An arginine on one strand of the target, a phospholipase from Actinomycetota, was touched by both of the helices with which a 64-residue minibinder met the site. Nothing here was tested in a binding experiment: the structures and the effects of mutations are all computational predictions.

Target sequence: MTPNHHHSTVARPEHVMLDLGPGVGALVLHTGADLHGVEIEISPAGSDAERSHKQVHERPVAGRPLYGAVFDRLPAGEYTLWLDDRPLRRKVAVAGAAVTDISIKEAQQ

Starting binder sequence: MSDRELFLQGAVAALKVMNYFRKRGKLLTEEDLEELRKKPEFFPSLELFEVFMSIAENLAKEQN

That arginine was R59. Binder helix 1 ran across the target's H30, V28 and V99 toward the loop carrying L18, D19 and L20, with salt bridges to R64, D101 and D19. Helix 3 lay along the target's K54, H57, R59, V61 and V70. Each step below mutated the binder and was compared with the parent, meaning the best design up to that point.

Step 1, R4W in helix 1, was predicted to be neutral and was not kept. The arginine had rested against the target's H30 and S103 and formed a salt bridge with D101. Tryptophan touched and hydrogen-bonded to both H30 and D101, while the pose shifted and binder S54 no longer leaned on target R59. The new polar contacts may have made up for the lost charge pair.

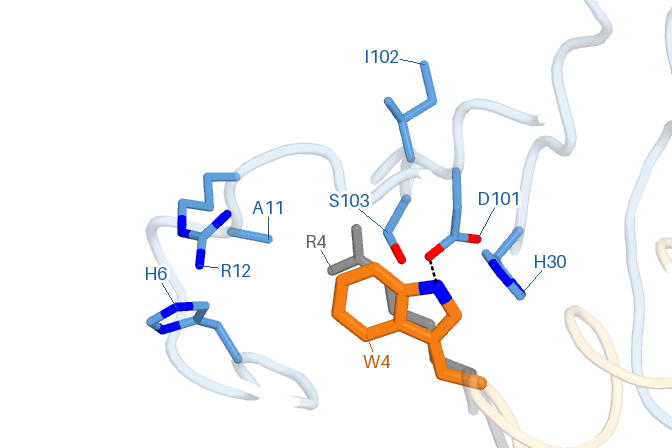
R4W near target H30, D101 and S103, with the old side chain in gray, the new one in orange and target residues in blue. Dashes in these pictures mark polar contacts in a single prediction; the text goes by what most predictions agree on, which may be fewer bonds.

In step 2, N58T in helix 3 gave stronger predicted binding and became the parent. Asparagine had only rested against the target's H57. Threonine kept that contact and added a hydrogen bond to target R59. Its short side chain holds a hydroxyl close to the helix, plausibly well placed to accept a bond from the arginine.

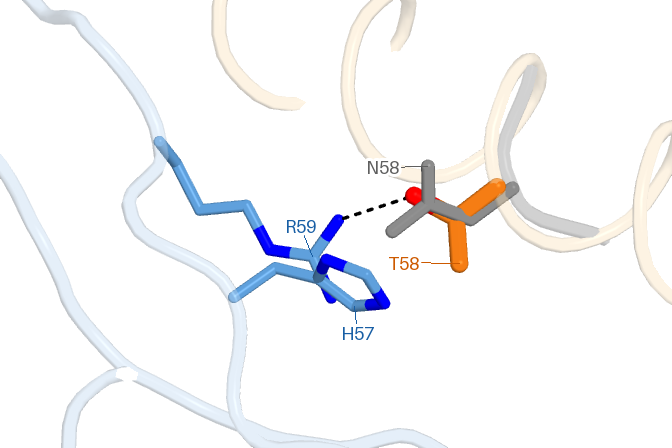
N58T with target H57 and R59, the old binder overlaid on the new pose.

A13L, in step 3, left predicted binding unchanged and was dropped. This helix 1 alanine had no consistent contact with the target, and leucine only grazed the target's P13 and L18, probably burying too little surface to matter. Elsewhere, binder L59 lost touch with target D72.

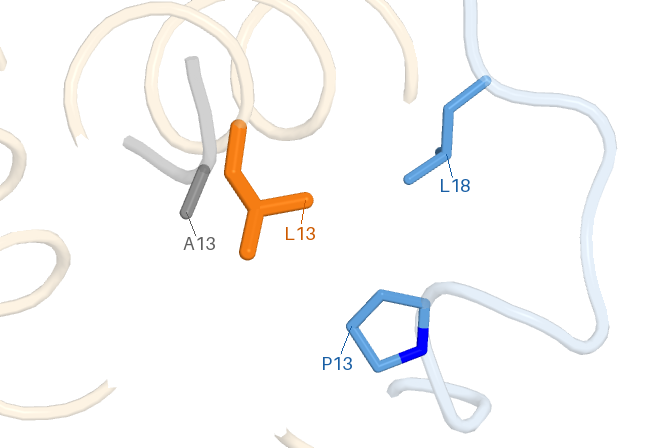
A13L with target P13 and L18.

Step 4 introduced F42A in a binder loop, for a predicted gain, and it was carried forward with N58T. Phenylalanine had brushed the target's S8, whereas alanine made no lasting contact. The interface changed elsewhere: binder V12 and L15 gained contacts with target V16 and V99, respectively, and binder L59 lost one with D72. Removing the ring may have let helix 1 settle against these valines, though any such effect was indirect.

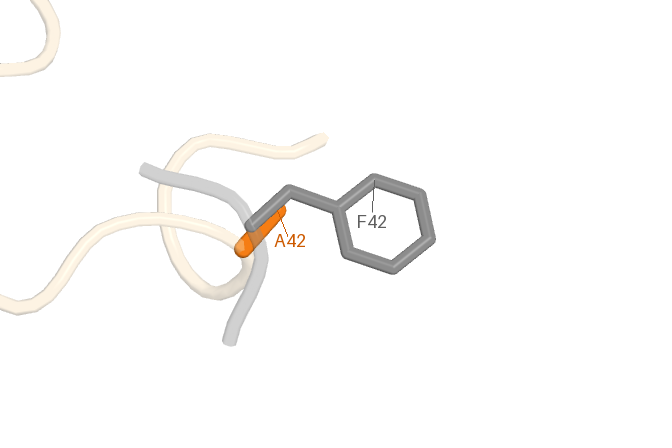
F42A, with the old binder overlaid on the new pose and no target residue close enough to draw.

N19M in helix 1, step 5, was predicted to be neutral, so the parent stayed. Asparagine had hydrogen-bonded to the backbone of target D19 and touched L20. Methionine kept only the L20 contact, and binder L15 drew away from target A26 and D72. The hydrogen bond appeared dispensable, perhaps because water can satisfy an exposed loop backbone about as well.

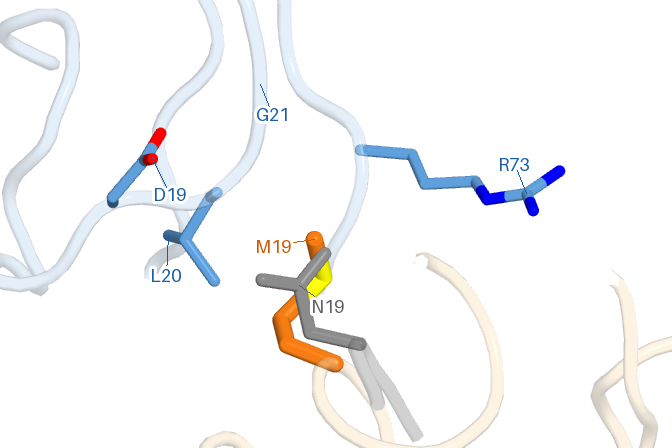
N19M beside target D19, L20, G21 and R73.

Predicted binding was also unchanged by R22F in step 6, which was set aside. In the parent, this helix 1 arginine formed a salt bridge with the target's D72 but also lay against R73, a like charge. Phenylalanine stayed against R73 and removed both the attraction and the repulsion, which may have roughly cancelled.

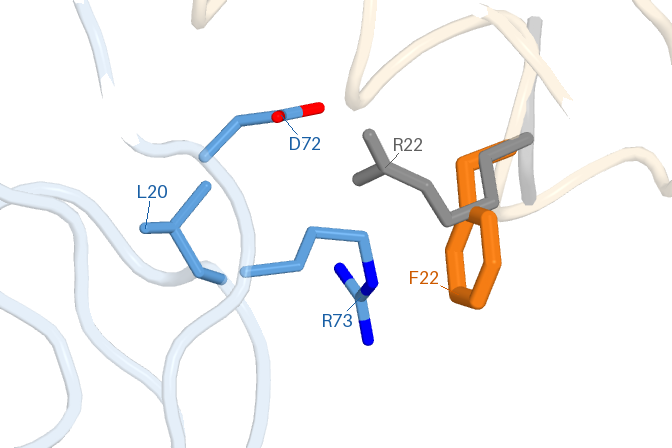
R22F with target L20, D72 and R73.

Step 7 was L15M in helix 1, with no predicted gain or loss, and leucine was retained. It had sat among the target's A26, V70, D72 and V99, and methionine reached L18 as well. Binder F7 exchanged target L66 for L29 and V70, and binder L59 regained D72. This mostly nonpolar patch seemed to accept either hydrophobic side chain without rewarding extra reach.

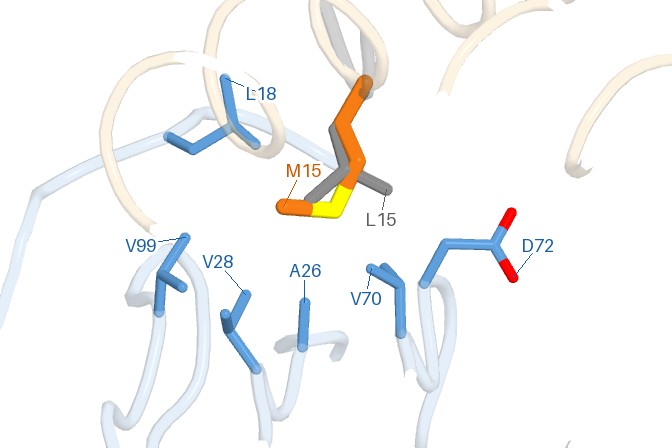
L15M among target L18, A26, V28, V70, D72 and V99.

R4L, in step 8, was predicted to weaken binding and was rejected. The parent's arginine touched the target's H30 and S103 and held D101 through both a salt bridge and a backbone hydrogen bond. Leucine kept only H30. Binder L8 also lost target V28, and binder E50 lost a hydrogen bond to the backbone of target A62. Since tryptophan had been tolerated on an earlier parent, the likely requirement was a side chain able to donate a hydrogen bond to D101, whether charged or not.

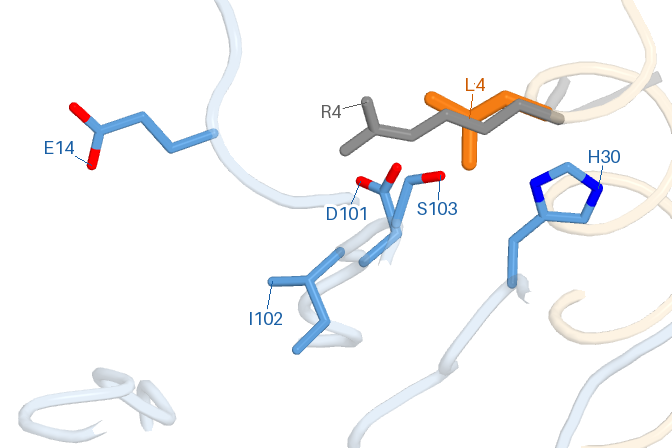
R4L near target H30, D101, I102 and S103.

In step 9, E47Y in helix 3 made no appreciable difference to predicted binding and was not adopted. Glutamate had touched the target's V61 and paired with R64. Tyrosine lay against P60, R64 and L66 and hydrogen-bonded to the R64 backbone. Binder M1, F7 and V51 picked up contacts, while binder L6 and E50 gave some up. Aromatic packing apparently did about as much for this loop as the salt bridge had.

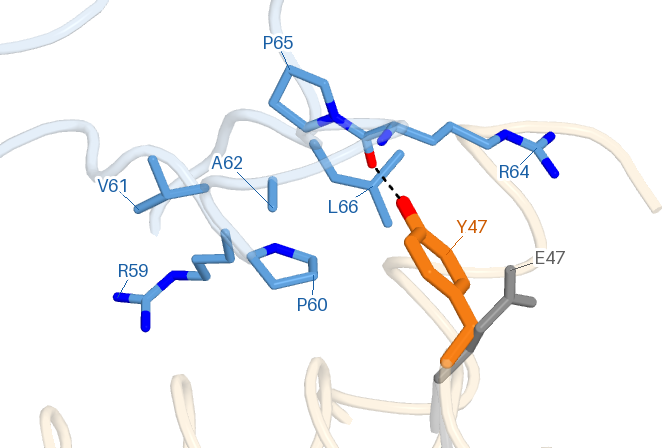
E47Y along the target stretch from R59 to L66.

The charge reversal E62R, step 10, was predicted to be neutral and was not kept. This helix 3 glutamate had formed a salt bridge with the target's K54. Arginine remained beside K54, now as a like charge, but found a salt bridge with D72 and a hydrogen bond to the V70 backbone. Binder L59 also touched D72 again. With both a base and an acid within reach on the target, either charge could evidently find a partner.

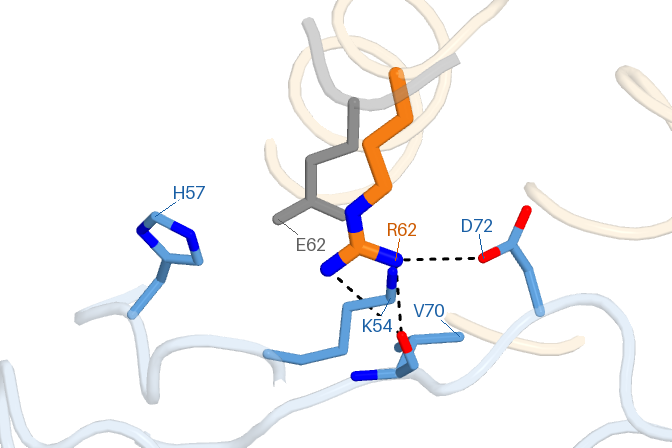
E62R with target K54, H57, V70 and D72.

Step 11, G10A in helix 1, left predicted binding where it was, and glycine stayed. Neither residue had a steady contact with the target. Binder V51 and S54 gained contacts with target L66 and P60, respectively, while binder E50 lost its bond to the A62 backbone. Alanine generally stabilizes helices relative to glycine, but no benefit showed here.

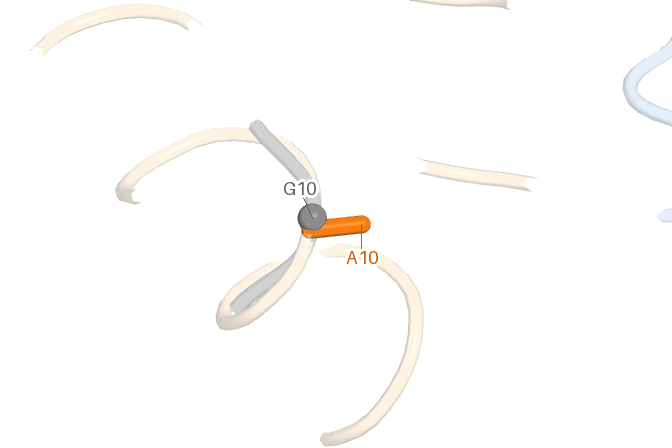
G10A, with no target residue near enough to be drawn.

F7Q in helix 1, step 12, was predicted to strengthen binding and joined N58T and F42A in the parent. Phenylalanine had lain among the target's V28, H30, R59, L66 and G68. Glutamine still touched H30 and now hydrogen-bonded to it and to the backbone of Y67 and G68. Binder D3 moved against target R64, while binder R4 lost S103 and binder L8 and A11 lost V28. A site that looked suited to an aromatic ring thus also offered polar groups. An amide can both donate and accept hydrogen bonds, and satisfying those groups probably outweighed the lost nonpolar contact.

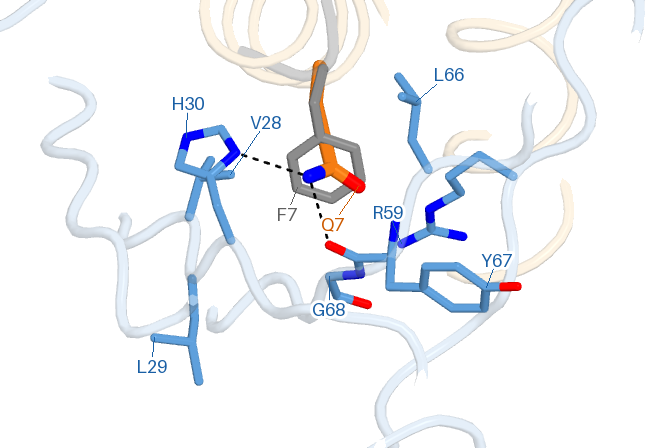
F7Q with target V28, H30, R59, L66, Y67 and G68.

For N19A in step 13, the predicted effect was neutral, and the parent was retained. Alanine gave up the hydrogen bond to the target's D19 backbone and only skimmed D19 and L20. Binder L8 and V12 left target V16, with L8 finding V99 and binder K16 taking up V16. Together with N19M, this suggested that position 19 contributed little despite its hydrogen bond.

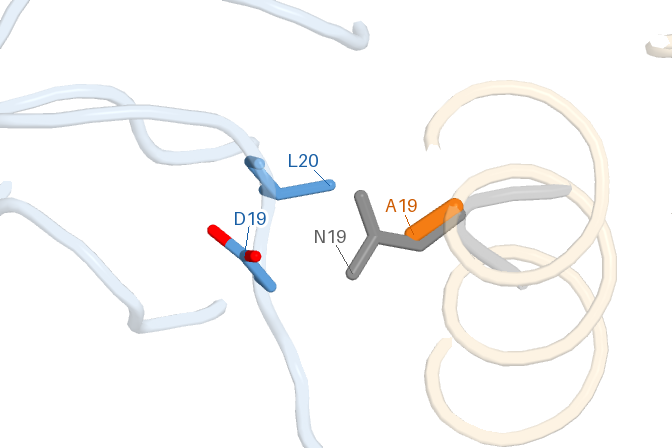
N19A with target D19 and L20, the old binder overlaid on the new pose.

Step 14 made the helix 1 mutation K16R, which neither strengthened nor weakened predicted binding and was dropped. Both side chains rested against the target's L18. Each has a long aliphatic stem and a positive tip, so they probably served in the same way.

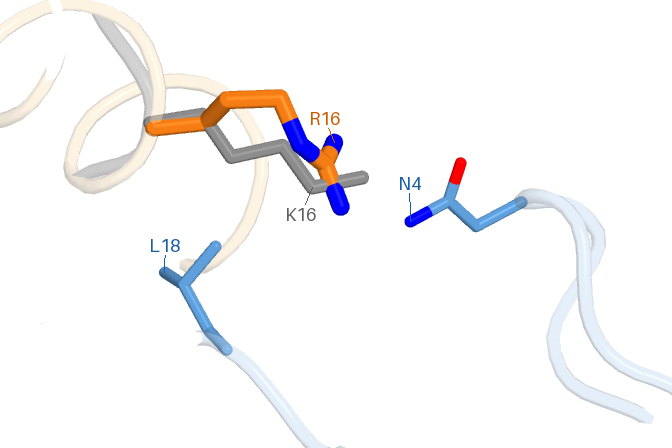
K16R with target N4 and L18.

E50D in helix 3, step 15, was likewise predicted to be neutral and was not carried forward. In this parent, glutamate only fleetingly met the target's P60, V61 and A62, and the shorter aspartate just grazed P60. There seemed to be little interaction to lose.

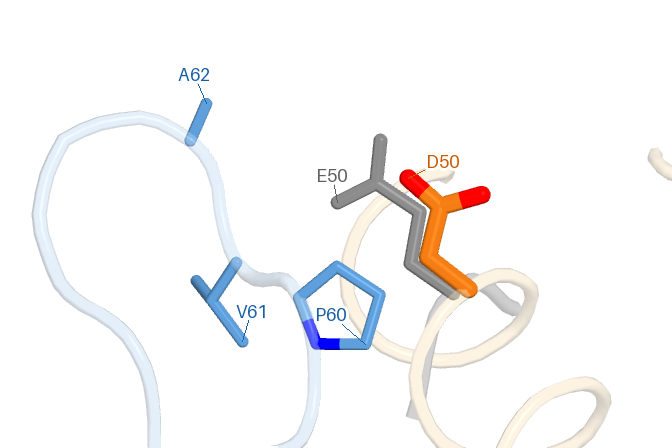
E50D beside target P60, V61 and A62.

In step 16, Q9L in helix 1 brought a large predicted loss and was rejected. Glutamine had made only marginal contact with the target's V16, yet the leucine variant could not be placed on the target with confidence. The contacts did not explain a loss of this size.

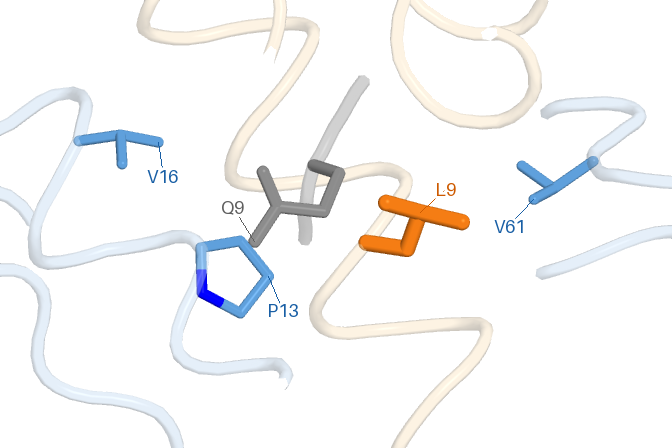
Q9L with target P13, V16 and V61.

L27K, step 17, did not shift predicted binding and was left out. The residue sat in a binder loop and made no persistent target contact as either leucine or lysine, consistent with the lack of effect.

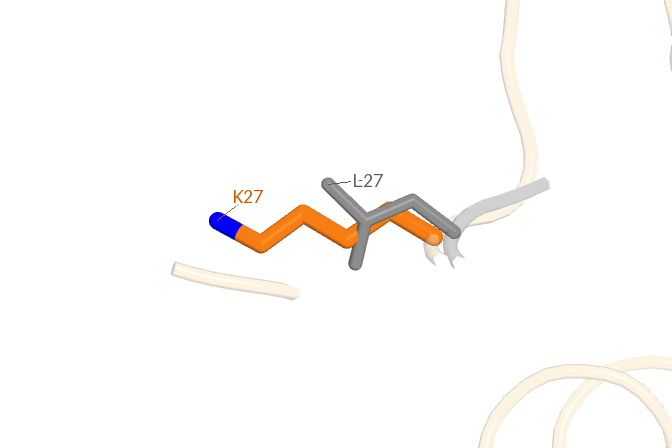
L27K, with no target residue within drawing range.

Step 18, K16I in helix 1, was predicted to be strongly deleterious and was discarded. Lysine had rested on the target's L18, but isoleucine yielded no reliable bound pose. Given that arginine was tolerated, the position may need length, flexibility or positive charge, none of which the short, branched isoleucine offers. The L18 contact alone could not account for the loss.

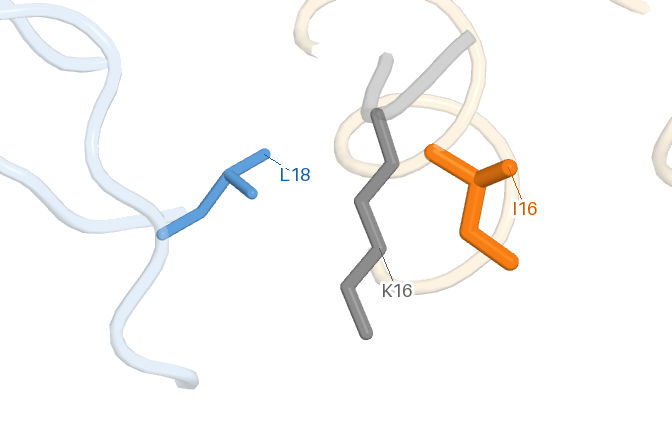
K16I with target L18, the variant overlaid on the parent's pose.

The best design overall came from step 12 and carried F7Q, F42A and N58T. Its predicted binding was far stronger than that of the starting design, and its interface was modelled with confidence.

Final binder sequence: MSDRELQLQGAVAALKVMNYFRKRGKLLTEEDLEELRKKPEAFPSLELFEVFMSIAETLAKEQN

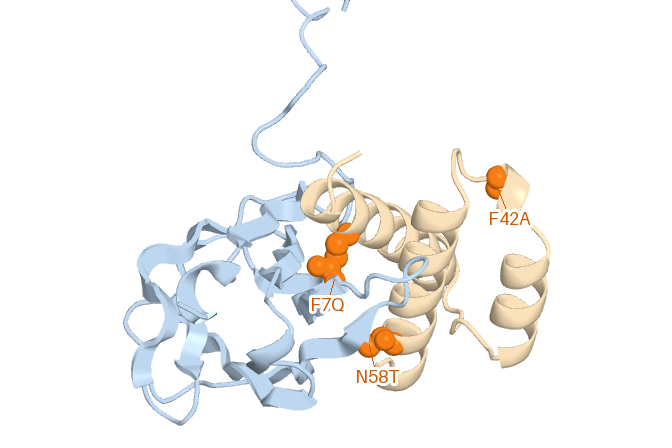
The final complex, with the target in pale blue, the binder in pale orange and the side chains that differ from the start as orange spheres.

Overall, the predictions favored well-placed hydrogen bonds to the target's strands. At binder position 7, they preferred glutamine, engaging target H30 and the Y67 and G68 backbone. At 58, they preferred threonine, which joined binder S54 in bonding to target R59. Position 4 did best with a donor for target D101, either arginine or tryptophan. Between the polar anchors, binder L8, V12, L15 and L59 supplied nonpolar contact across target V16, V99 and V70, and alanine was favored over phenylalanine at loop position 42.

The edges were more forgiving. Binder D3 and E47 paired with target R64, and binder E62 with K54, but the mutations tried at 47 and 62, like those at 19, 22 and 50, were predicted to be neutral. No mutation to a bulkier hydrophobic residue produced a predicted gain. The predictions argued against leucine at binder position 4 and, most strongly, against leucine at 9 and isoleucine at 16, favoring glutamine at the former and lysine or arginine at the latter.